The binder, a nanobody, covered a helical surface on a zinc transporter from a Deltaproteobacteria bacterium, possibly a single domain of the protein. This surface was rich in glutamate, lysine and arginine, with a few alanines among them. All structures were computer models, and every effect on binding was predicted from their interfaces rather than measured.

Target sequence: MSDNAGGSHRHHHNHHHEHSHSHGEMSVRDKLEKLLDHWQHHNEDHAKSFEDWEKRAREEGLEDVARALAKAAELTREINAELSEALEKIKSK

Starting nanobody: DVQLVESGGGLVQAGGSLRVSCAASGRTKYLKSMGWFRQAPGKEREFVAAINLESGITYYADSVKGRFTISRDSAKNTVYLQMNSLKPEDTAVYYCAATYYSSEYRAREEDSFRYWGQGTQVTVSS

This is the structural model for those sequences.
């Protein structure tokens, strides 16, 4: 039973913790920057996939489906234009 | 959003040449294609030429093939239409257009283009 004086280590926490809750942890802002970049890459992969399957749908004679896939690719890149603008706004603040 | 500004239109004699240009600004990062449409008085707007900004692949209407050349600058924000051997039938308002759509299958379709300029008048006199 010799762990008495060591218990006072808890008082030093009030001195250390105010300058960072963790230097390695990401704030919400830092997480958003990474997510906004990640989502754009993910969405571009989807847009390319939609256009690949547009080609395949046309080859099968599914013209209405192909047209919908072409539109989906366009809209997905419009989403990316919005995400890119949001990323620029975070970086400029 | 995306703004498209055409320039270079004007009056030219039949058989002559003219170059029009279109500069894109704003949210241009995901633009995949730019092109030109034209509308003569009393007619529907029709496709002229388009270019895929990434690959450089070009598309032309049959009526202009061999006479018109579309190109892009190295920054991929400006496209040009070099119009040679102009005919009175080429008289129209020329519109720049841009799109996020990348595939060849609808590269000539008006409804695949999302952004449009105000147009520049080209008049070919006999």
């Amino acid at each position: 039973m010799s762990d008495n004086a060591g218990g006072s280590h808890r008082h030093h926490h009030n001195h250390h913790h105010e300058h960072s809750h963790s230097h390695g942890e990401m704030s919400v802002r830092d997480k958003l920057e990474k997510l906004l970049d990640h989502w754009q890459h993910h969405n571009e992969d989807h847009a390319k996939s939609f256009e690949d399957w547009e080609k395949r749908a046309r080859e099968e004679g599914l013209e209405d489906v192909a047209r919908a896939l072409a539109k989906a690719a366009e809209l997905t890149r419009e989403i990316n234009a919005e995400l890119s603008e949001a990323l620029e706004k975070i970086k400029s603040k | 959003d995306v703004q498209l500004v055409e320039s270079g239109g004007g009056l030219v004699q039949a058989g002559g040449s003219l170059r029009v240009s279109c500069a894109a600004s704003g949210r241009t990062k995901y633009l995949k294609s730019m092109g030109w449409f034209r509308q003569a008085p009393g007619k529907e707007r029709e496709f002229v030429a388009a270019i895929n900004l990434e690959s450089g692949i070009t598309y032309y209407a049959d009526s202009v093939k061999g006479r018109f050349t579309i190109s892009r600058d190295s920054a991929k924000n400006t496209v040009y239409l070099q119009m040679n051997s102009l005919k009175p039938e080429d008289t129209a308002v020329y519109y720049c257009a841009a799109t996020y759509y990348s595939s060849e299958y609808r590269a000539r379709e008006e409804d695949s283009f999302r952004y449009w300029g105000q147009g520049t008048q080209v008049t070919v006199s006999s």

Residues were numbered sequentially along each chain, without an antibody scheme. The starting design engaged the target through its CDR1 and CDR3 loops. Each new design changed the nanobody and was compared with the reference, the best design up to that point.

The first change, Arg106→Val in CDR3, removed a salt bridge to target Glu54. Predicted affinity was lower. The model could not place the variant reliably, and a short, nonpolar valine probably offered little in exchange for the charge pair.

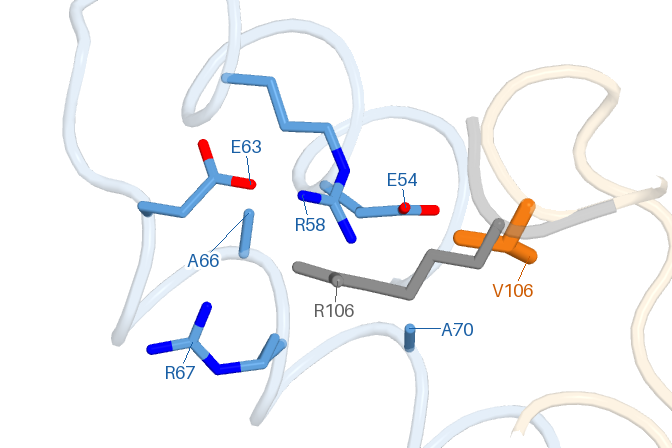
Arg106→Val near target Glu54, Arg58 and Glu63, with the old side chain gray, the new one orange and target residues blue. Each close-up shows one of several predicted models, with close polar atoms joined by dashes; the text counts only contacts that most of the models share.

Ser102→Ala altered a CDR3 residue whose backbone hydrogen-bonded to target Glu51. The design ranked about the same and was not kept. Alanine made the same backbone bond, suggesting that the hydroxyl was dispensable.

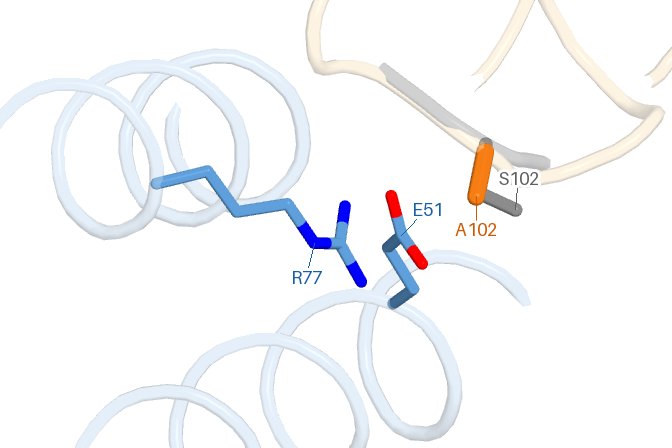
Ser102→Ala beside target Glu51 and Arg77.

Tyr100→Ile replaced a CDR3 ring that lay against target Glu74, Arg77 and Glu78, its backbone bonded to Arg77. A large predicted loss followed, and no dependable pose emerged. A flat ring can cover the aliphatic stems of these charged residues, which a smaller, branched side chain probably could not.

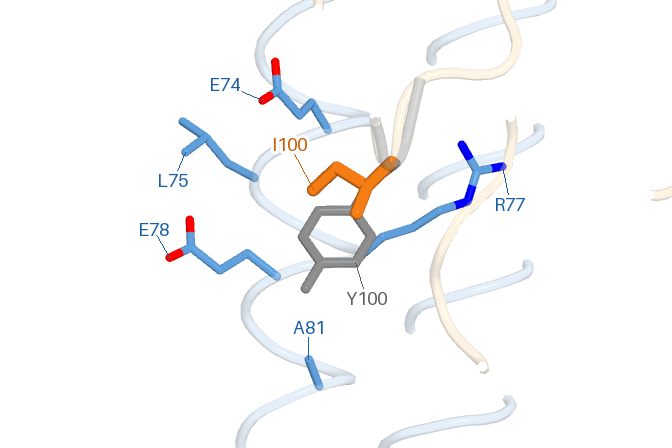
Tyr100→Ile overlaid on the reference pose, with target Glu74, Arg77 and Glu78.

Arg27→Gln in CDR1 was combined with Tyr105→Trp and Arg114→Ser in CDR3. Arg27 had paired with target Glu82 and Glu85, Tyr105 had rested on Lys55 and Arg58, and Arg114 had paired with Glu74 and Glu78. The design ranked far worse, with an uncertain binding mode. Removing both arginines from an acidic stretch was a plausible cause, although the changes could not be separated.

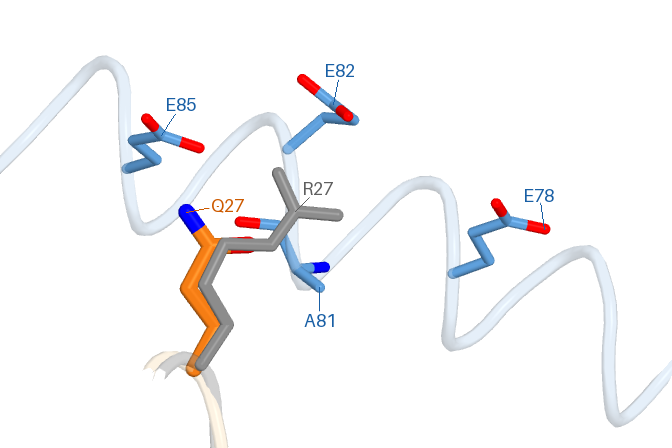
Arg27→Gln overlaid on the reference pose, with target Ala81, Glu82 and Glu85.

Arg106→Val was next paired with Arg114→Lys, altering the residues that formed salt bridges to target Glu54, Glu74 and Glu78. Predicted affinity was lower and the pose unresolved. Valine alone had already caused a loss, so the effect of lysine remained unclear.

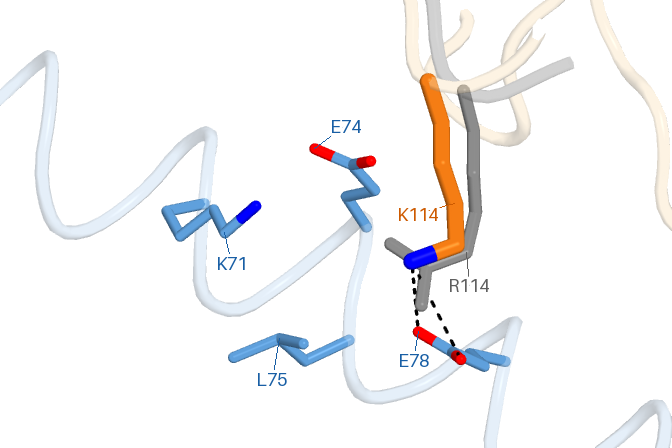
Arg114→Lys near target Lys71, Glu74 and Glu78.

Another design carried Tyr101→Phe, Tyr105→His and Ser112→Arg, all in CDR3. Tyr101 had hydrogen-bonded to target Glu54 and leaned on Ala70, Tyr105 had covered Lys55 and Arg58, and Ser112 had only grazed Glu74. The predicted loss was large. Without a trustworthy pose, it could not be traced to any one change.

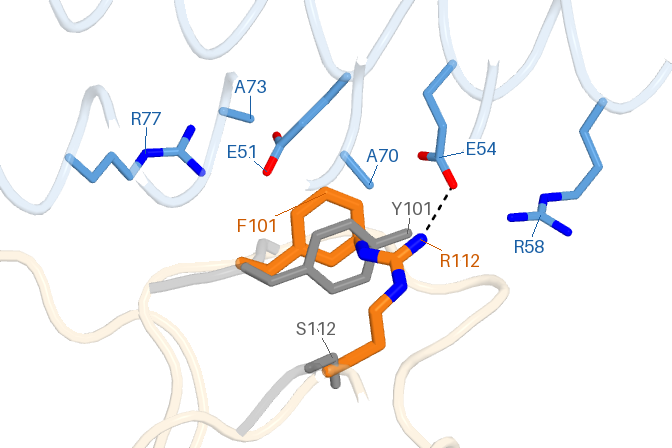
Tyr101→Phe and Ser112→Arg, with target Glu51, Glu54, Ala70 and Arg77.

Tyr30→His in CDR1 accompanied Tyr100→Glu. Tyr30 had hydrogen-bonded to target Gln40 and lain against Asn80 and Ala81, while Tyr100 had covered Glu74, Arg77 and Glu78. This design ranked far worse and could not be positioned with confidence. Both tyrosines were lost, and the new glutamate may have been repelled by the target's own.

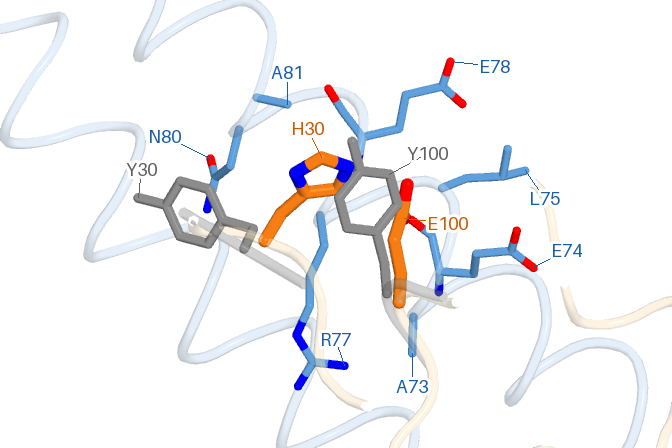
Tyr30→His and Tyr100→Glu overlaid on the reference pose, with target Glu74, Arg77, Glu78 and Asn80.

Tyr101→Asp, Tyr105→Asp and Arg106→Tyr together altered the residues contacting target Glu54, Lys55, Arg58 and Ala70. Predicted affinity was much lower, and the binding mode was unclear. Adding two carboxylates and removing a positive charge near target Glu51 and Glu54 may have made the loop too acidic.

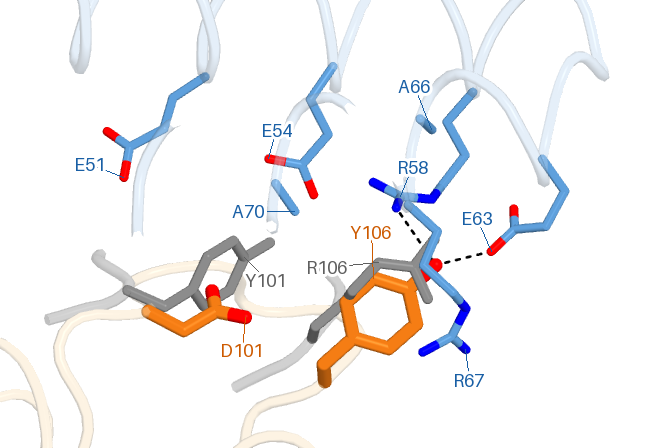
Arg106→Tyr and Tyr101→Asp, with target Glu51, Glu54, Arg58 and Ala70.

Tyr30→Thr shortened the side chain that reached target Gln40, Asn80 and Ala81. On its own, it produced a large predicted loss. No reliable pose was found, but threonine was probably too short to reproduce either the hydrogen bond or the ring's packing.

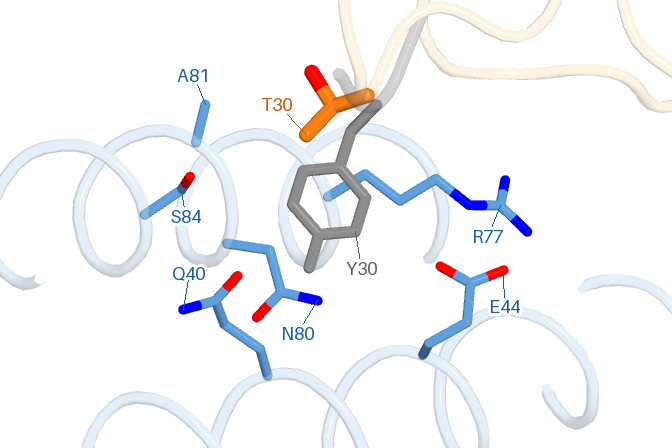
Tyr30→Thr overlaid on the reference pose, with target Gln40, Asn80 and Ala81.

Tyr101→Lys, Ser102→Tyr and Ser112→Ala changed residues that had touched target Glu54 and Ala70, Glu51, and Glu74, respectively. The combination ranked worse, leaving its placement in doubt. A bulky ring at position 102 may have crowded the backbone's approach to Glu51, though this change was not isolated.

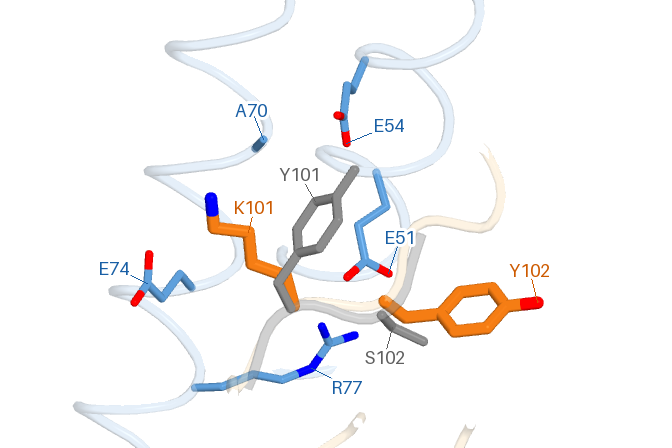
Tyr101→Lys and Ser102→Tyr, with target Glu51, Glu54 and Ala70.

Ser33→Thr, at a CDR1 position with no persistent target contact, was combined with Ser102→Ala at the backbone bond to target Glu51. The result was a predicted gain, and this design became the reference. Thr33 also stayed clear of the target, Ala102 kept the bond, and binder Arg114 lost its salt bridge to target Glu74. Because alanine alone had been neutral, threonine was implicated, singly or with it, but the contacts did not explain the gain.

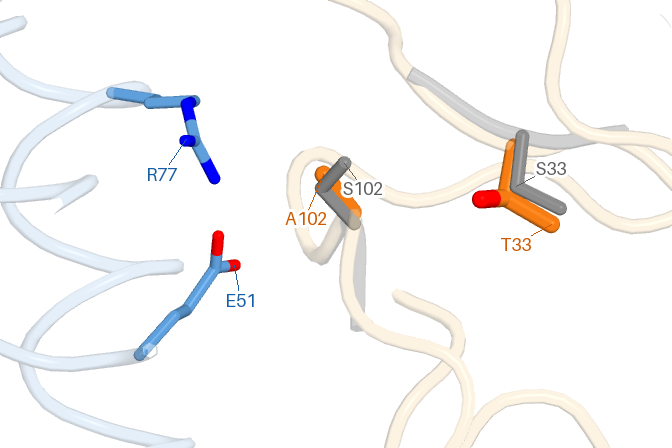
Ser102→Ala and Ser33→Thr, with target Glu51 and Arg77.

On this background, Tyr105→Ile replaced the ring resting on target Lys55 and Arg58. Predicted affinity was higher, and the change was carried forward. Isoleucine retained both contacts and added Glu54, suggesting that a compact hydrophobic group fitted better among the stems of these side chains.

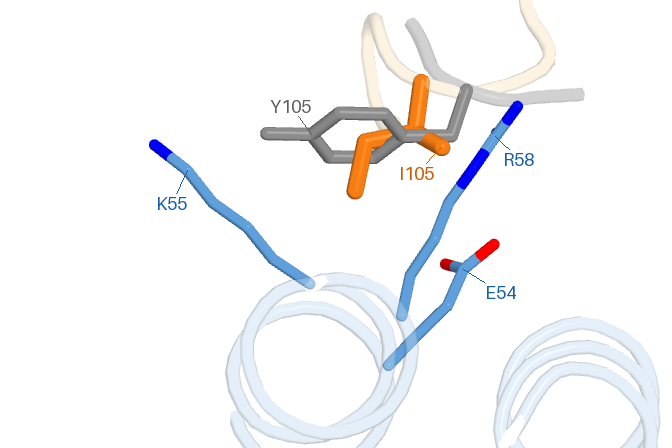
Tyr105→Ile against target Glu54, Lys55 and Arg58.

Met34→Arg in CDR1, Tyr101→Ser and Arg106→Tyr were then introduced together. Met34 had made no lasting target contact, and Tyr101 had touched target Glu51, Glu54 and Ala70. In the current reference, Arg106 had paired with target Glu54 and Glu63 but sat close to the like charges of Arg58 and Arg67. The design ranked better and became the new reference.

Tyr106 spread across target Glu54, Arg58, Ala66, Arg67 and Ala70, hydrogen-bonding to Arg58 and Glu63. Ser101 touched target Glu74, while Arg34 remained off the interface. Elsewhere, binder Tyr30 gained contact with target Arg77, and the binder's own Glu54 in CDR2 paired with target Lys48, though near the like-charged Glu44. Binder Ser103 lost its packing against target Glu51, and Ile105 kept only Arg58. The neutral ring at 106 may have relieved repulsion and used space vacated by Tyr101, but no single change could be credited.

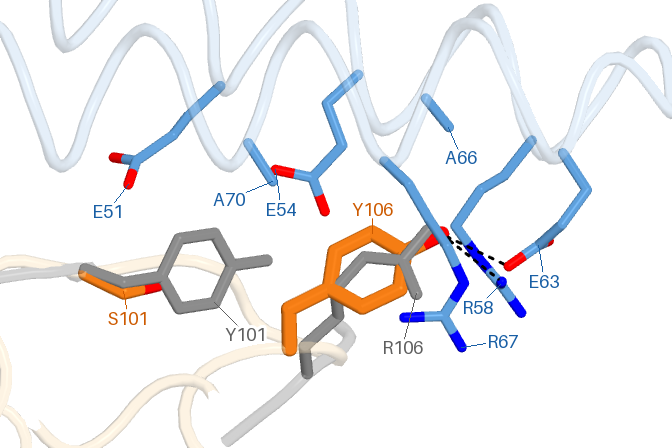
Arg106→Tyr and Tyr101→Ser, with target Glu54, Arg58, Glu63, Arg67 and Ala70.

Ala102→Asn enlarged the residue whose backbone bonded to target Glu51. Predicted affinity was lower. The bond survived, but binder Glu104 lost its salt bridge to target Lys55, perhaps because the larger side chain shifted the loop.

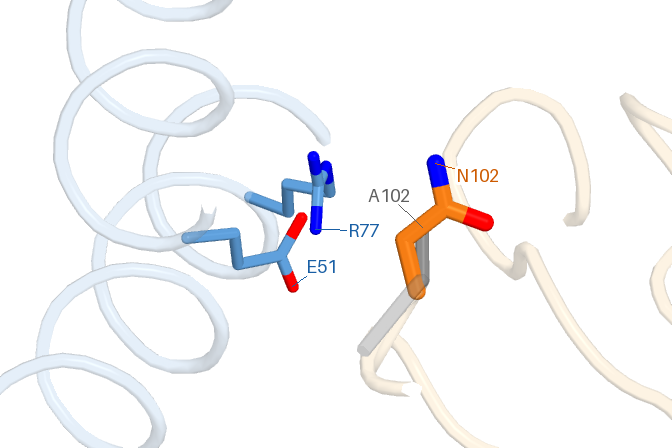
Ala102→Asn beside target Glu51 and Arg77.

Tyr30→Gly removed the side chain that now contacted target Gln40, Arg77 and Asn80. The design ranked worse. Glycine only brushed Arg77, and the missing packing and hydrogen bond to Gln40 likely accounted for the difference.

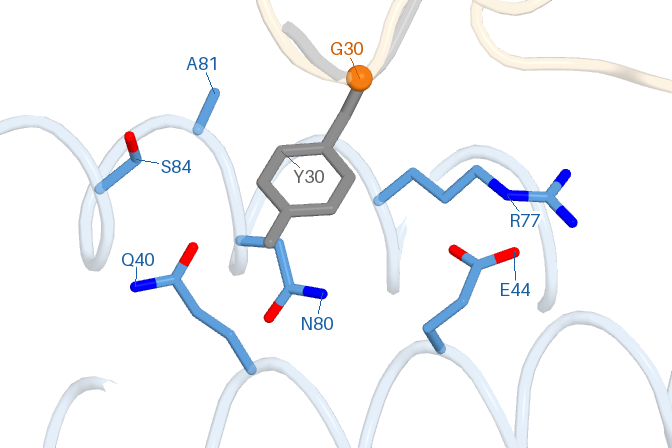
Tyr30→Gly near target Gln40, Arg77 and Asn80.

Lys29→Pro in CDR1 and Tyr106→Lys replaced a hydrogen-bond partner of target Gln40 and the ring lying between Glu54 and Ala70. Together they gave a predicted loss. Pro29 made only glancing contact with target Ala81 and Ser84, and Lys106 touched only Ala70. Salt bridges from binder Glu104 and Glu109 to target Lys55 and Arg67 also disappeared. Either change could have contributed, since both gave up contacts.

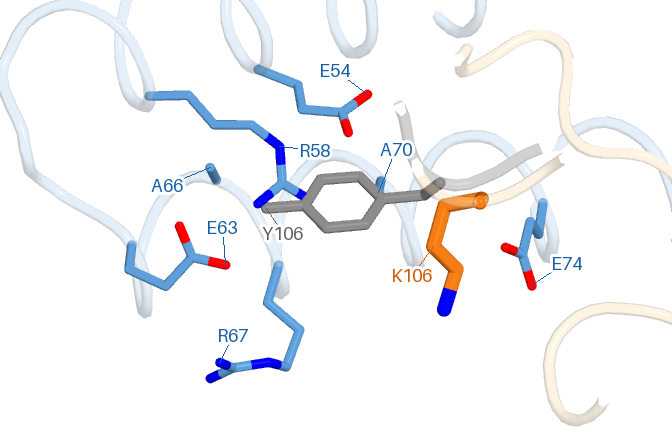
Tyr106→Lys among target Glu54, Arg58, Glu63, Arg67 and Ala70.

Arg27→Lys, Tyr30→Met and Tyr100→Asp altered the salt bridges to target Glu82 and Glu85 and the two rings flanking target Arg77. Predicted affinity was far lower, with no convincing pose. The result was consistent with earlier losses at both tyrosines and left the effect of lysine undetermined.

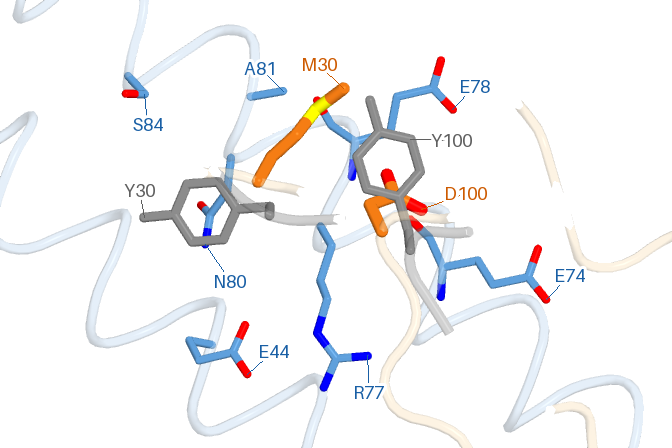
Tyr30→Met and Tyr100→Asp overlaid on the reference pose, with target Glu74, Arg77, Glu78 and Asn80.

The best design overall carried Ser33→Thr, Met34→Arg, Tyr101→Ser, Ser102→Ala, Tyr105→Ile and Arg106→Tyr. It ranked far better than the start, and its interface was predicted with confidence.

Final nanobody: DVQLVESGGGLVQAGGSLRVSCAASGRTKYLKTRGWFRQAPGKEREFVAAINLESGITYYADSVKGRFTISRDSAKNTVYLQMNSLKPEDTAVYYCAATYSASEIYAREEDSFRYWGQGTQVTVSS

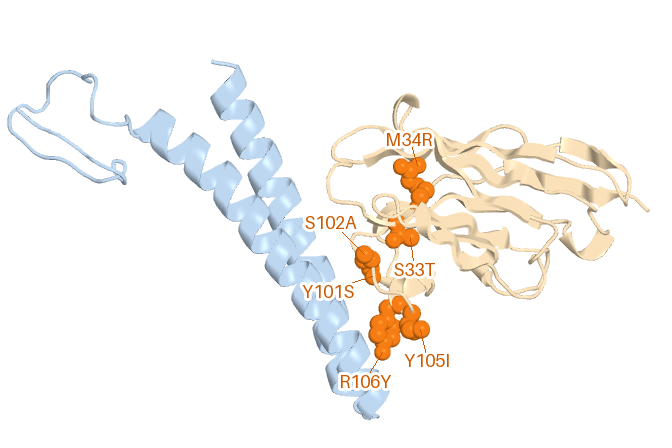
The final complex, with the target pale blue, the binder pale orange and side chains that differ from the start as orange spheres.

On this charged surface, the predictions favored tyrosine at binder positions 30 and 100, flanking target Arg77, with Tyr30 hydrogen-bonding to Gln40. They also favored a small residue at 102 near target Glu51, a compact hydrophobic one at 105 against Arg58, and tyrosine at 106 over Ala66 and Ala70, in company with Ser101 and Arg34. Thr33 was favored without direct contact. Complementary charges completed the modelled interface, although their individual worth was not established: binder Arg27, Lys32 and Arg114 faced target glutamates, and binder Glu54, Glu104 and Glu109 faced Lys48, Lys55 and Arg67. The predictions argued against replacing Tyr30 or Tyr100, enlarging residue 102 or putting valine at 106, and, from combined changes only, against acidic residues at 100, 101 and 105.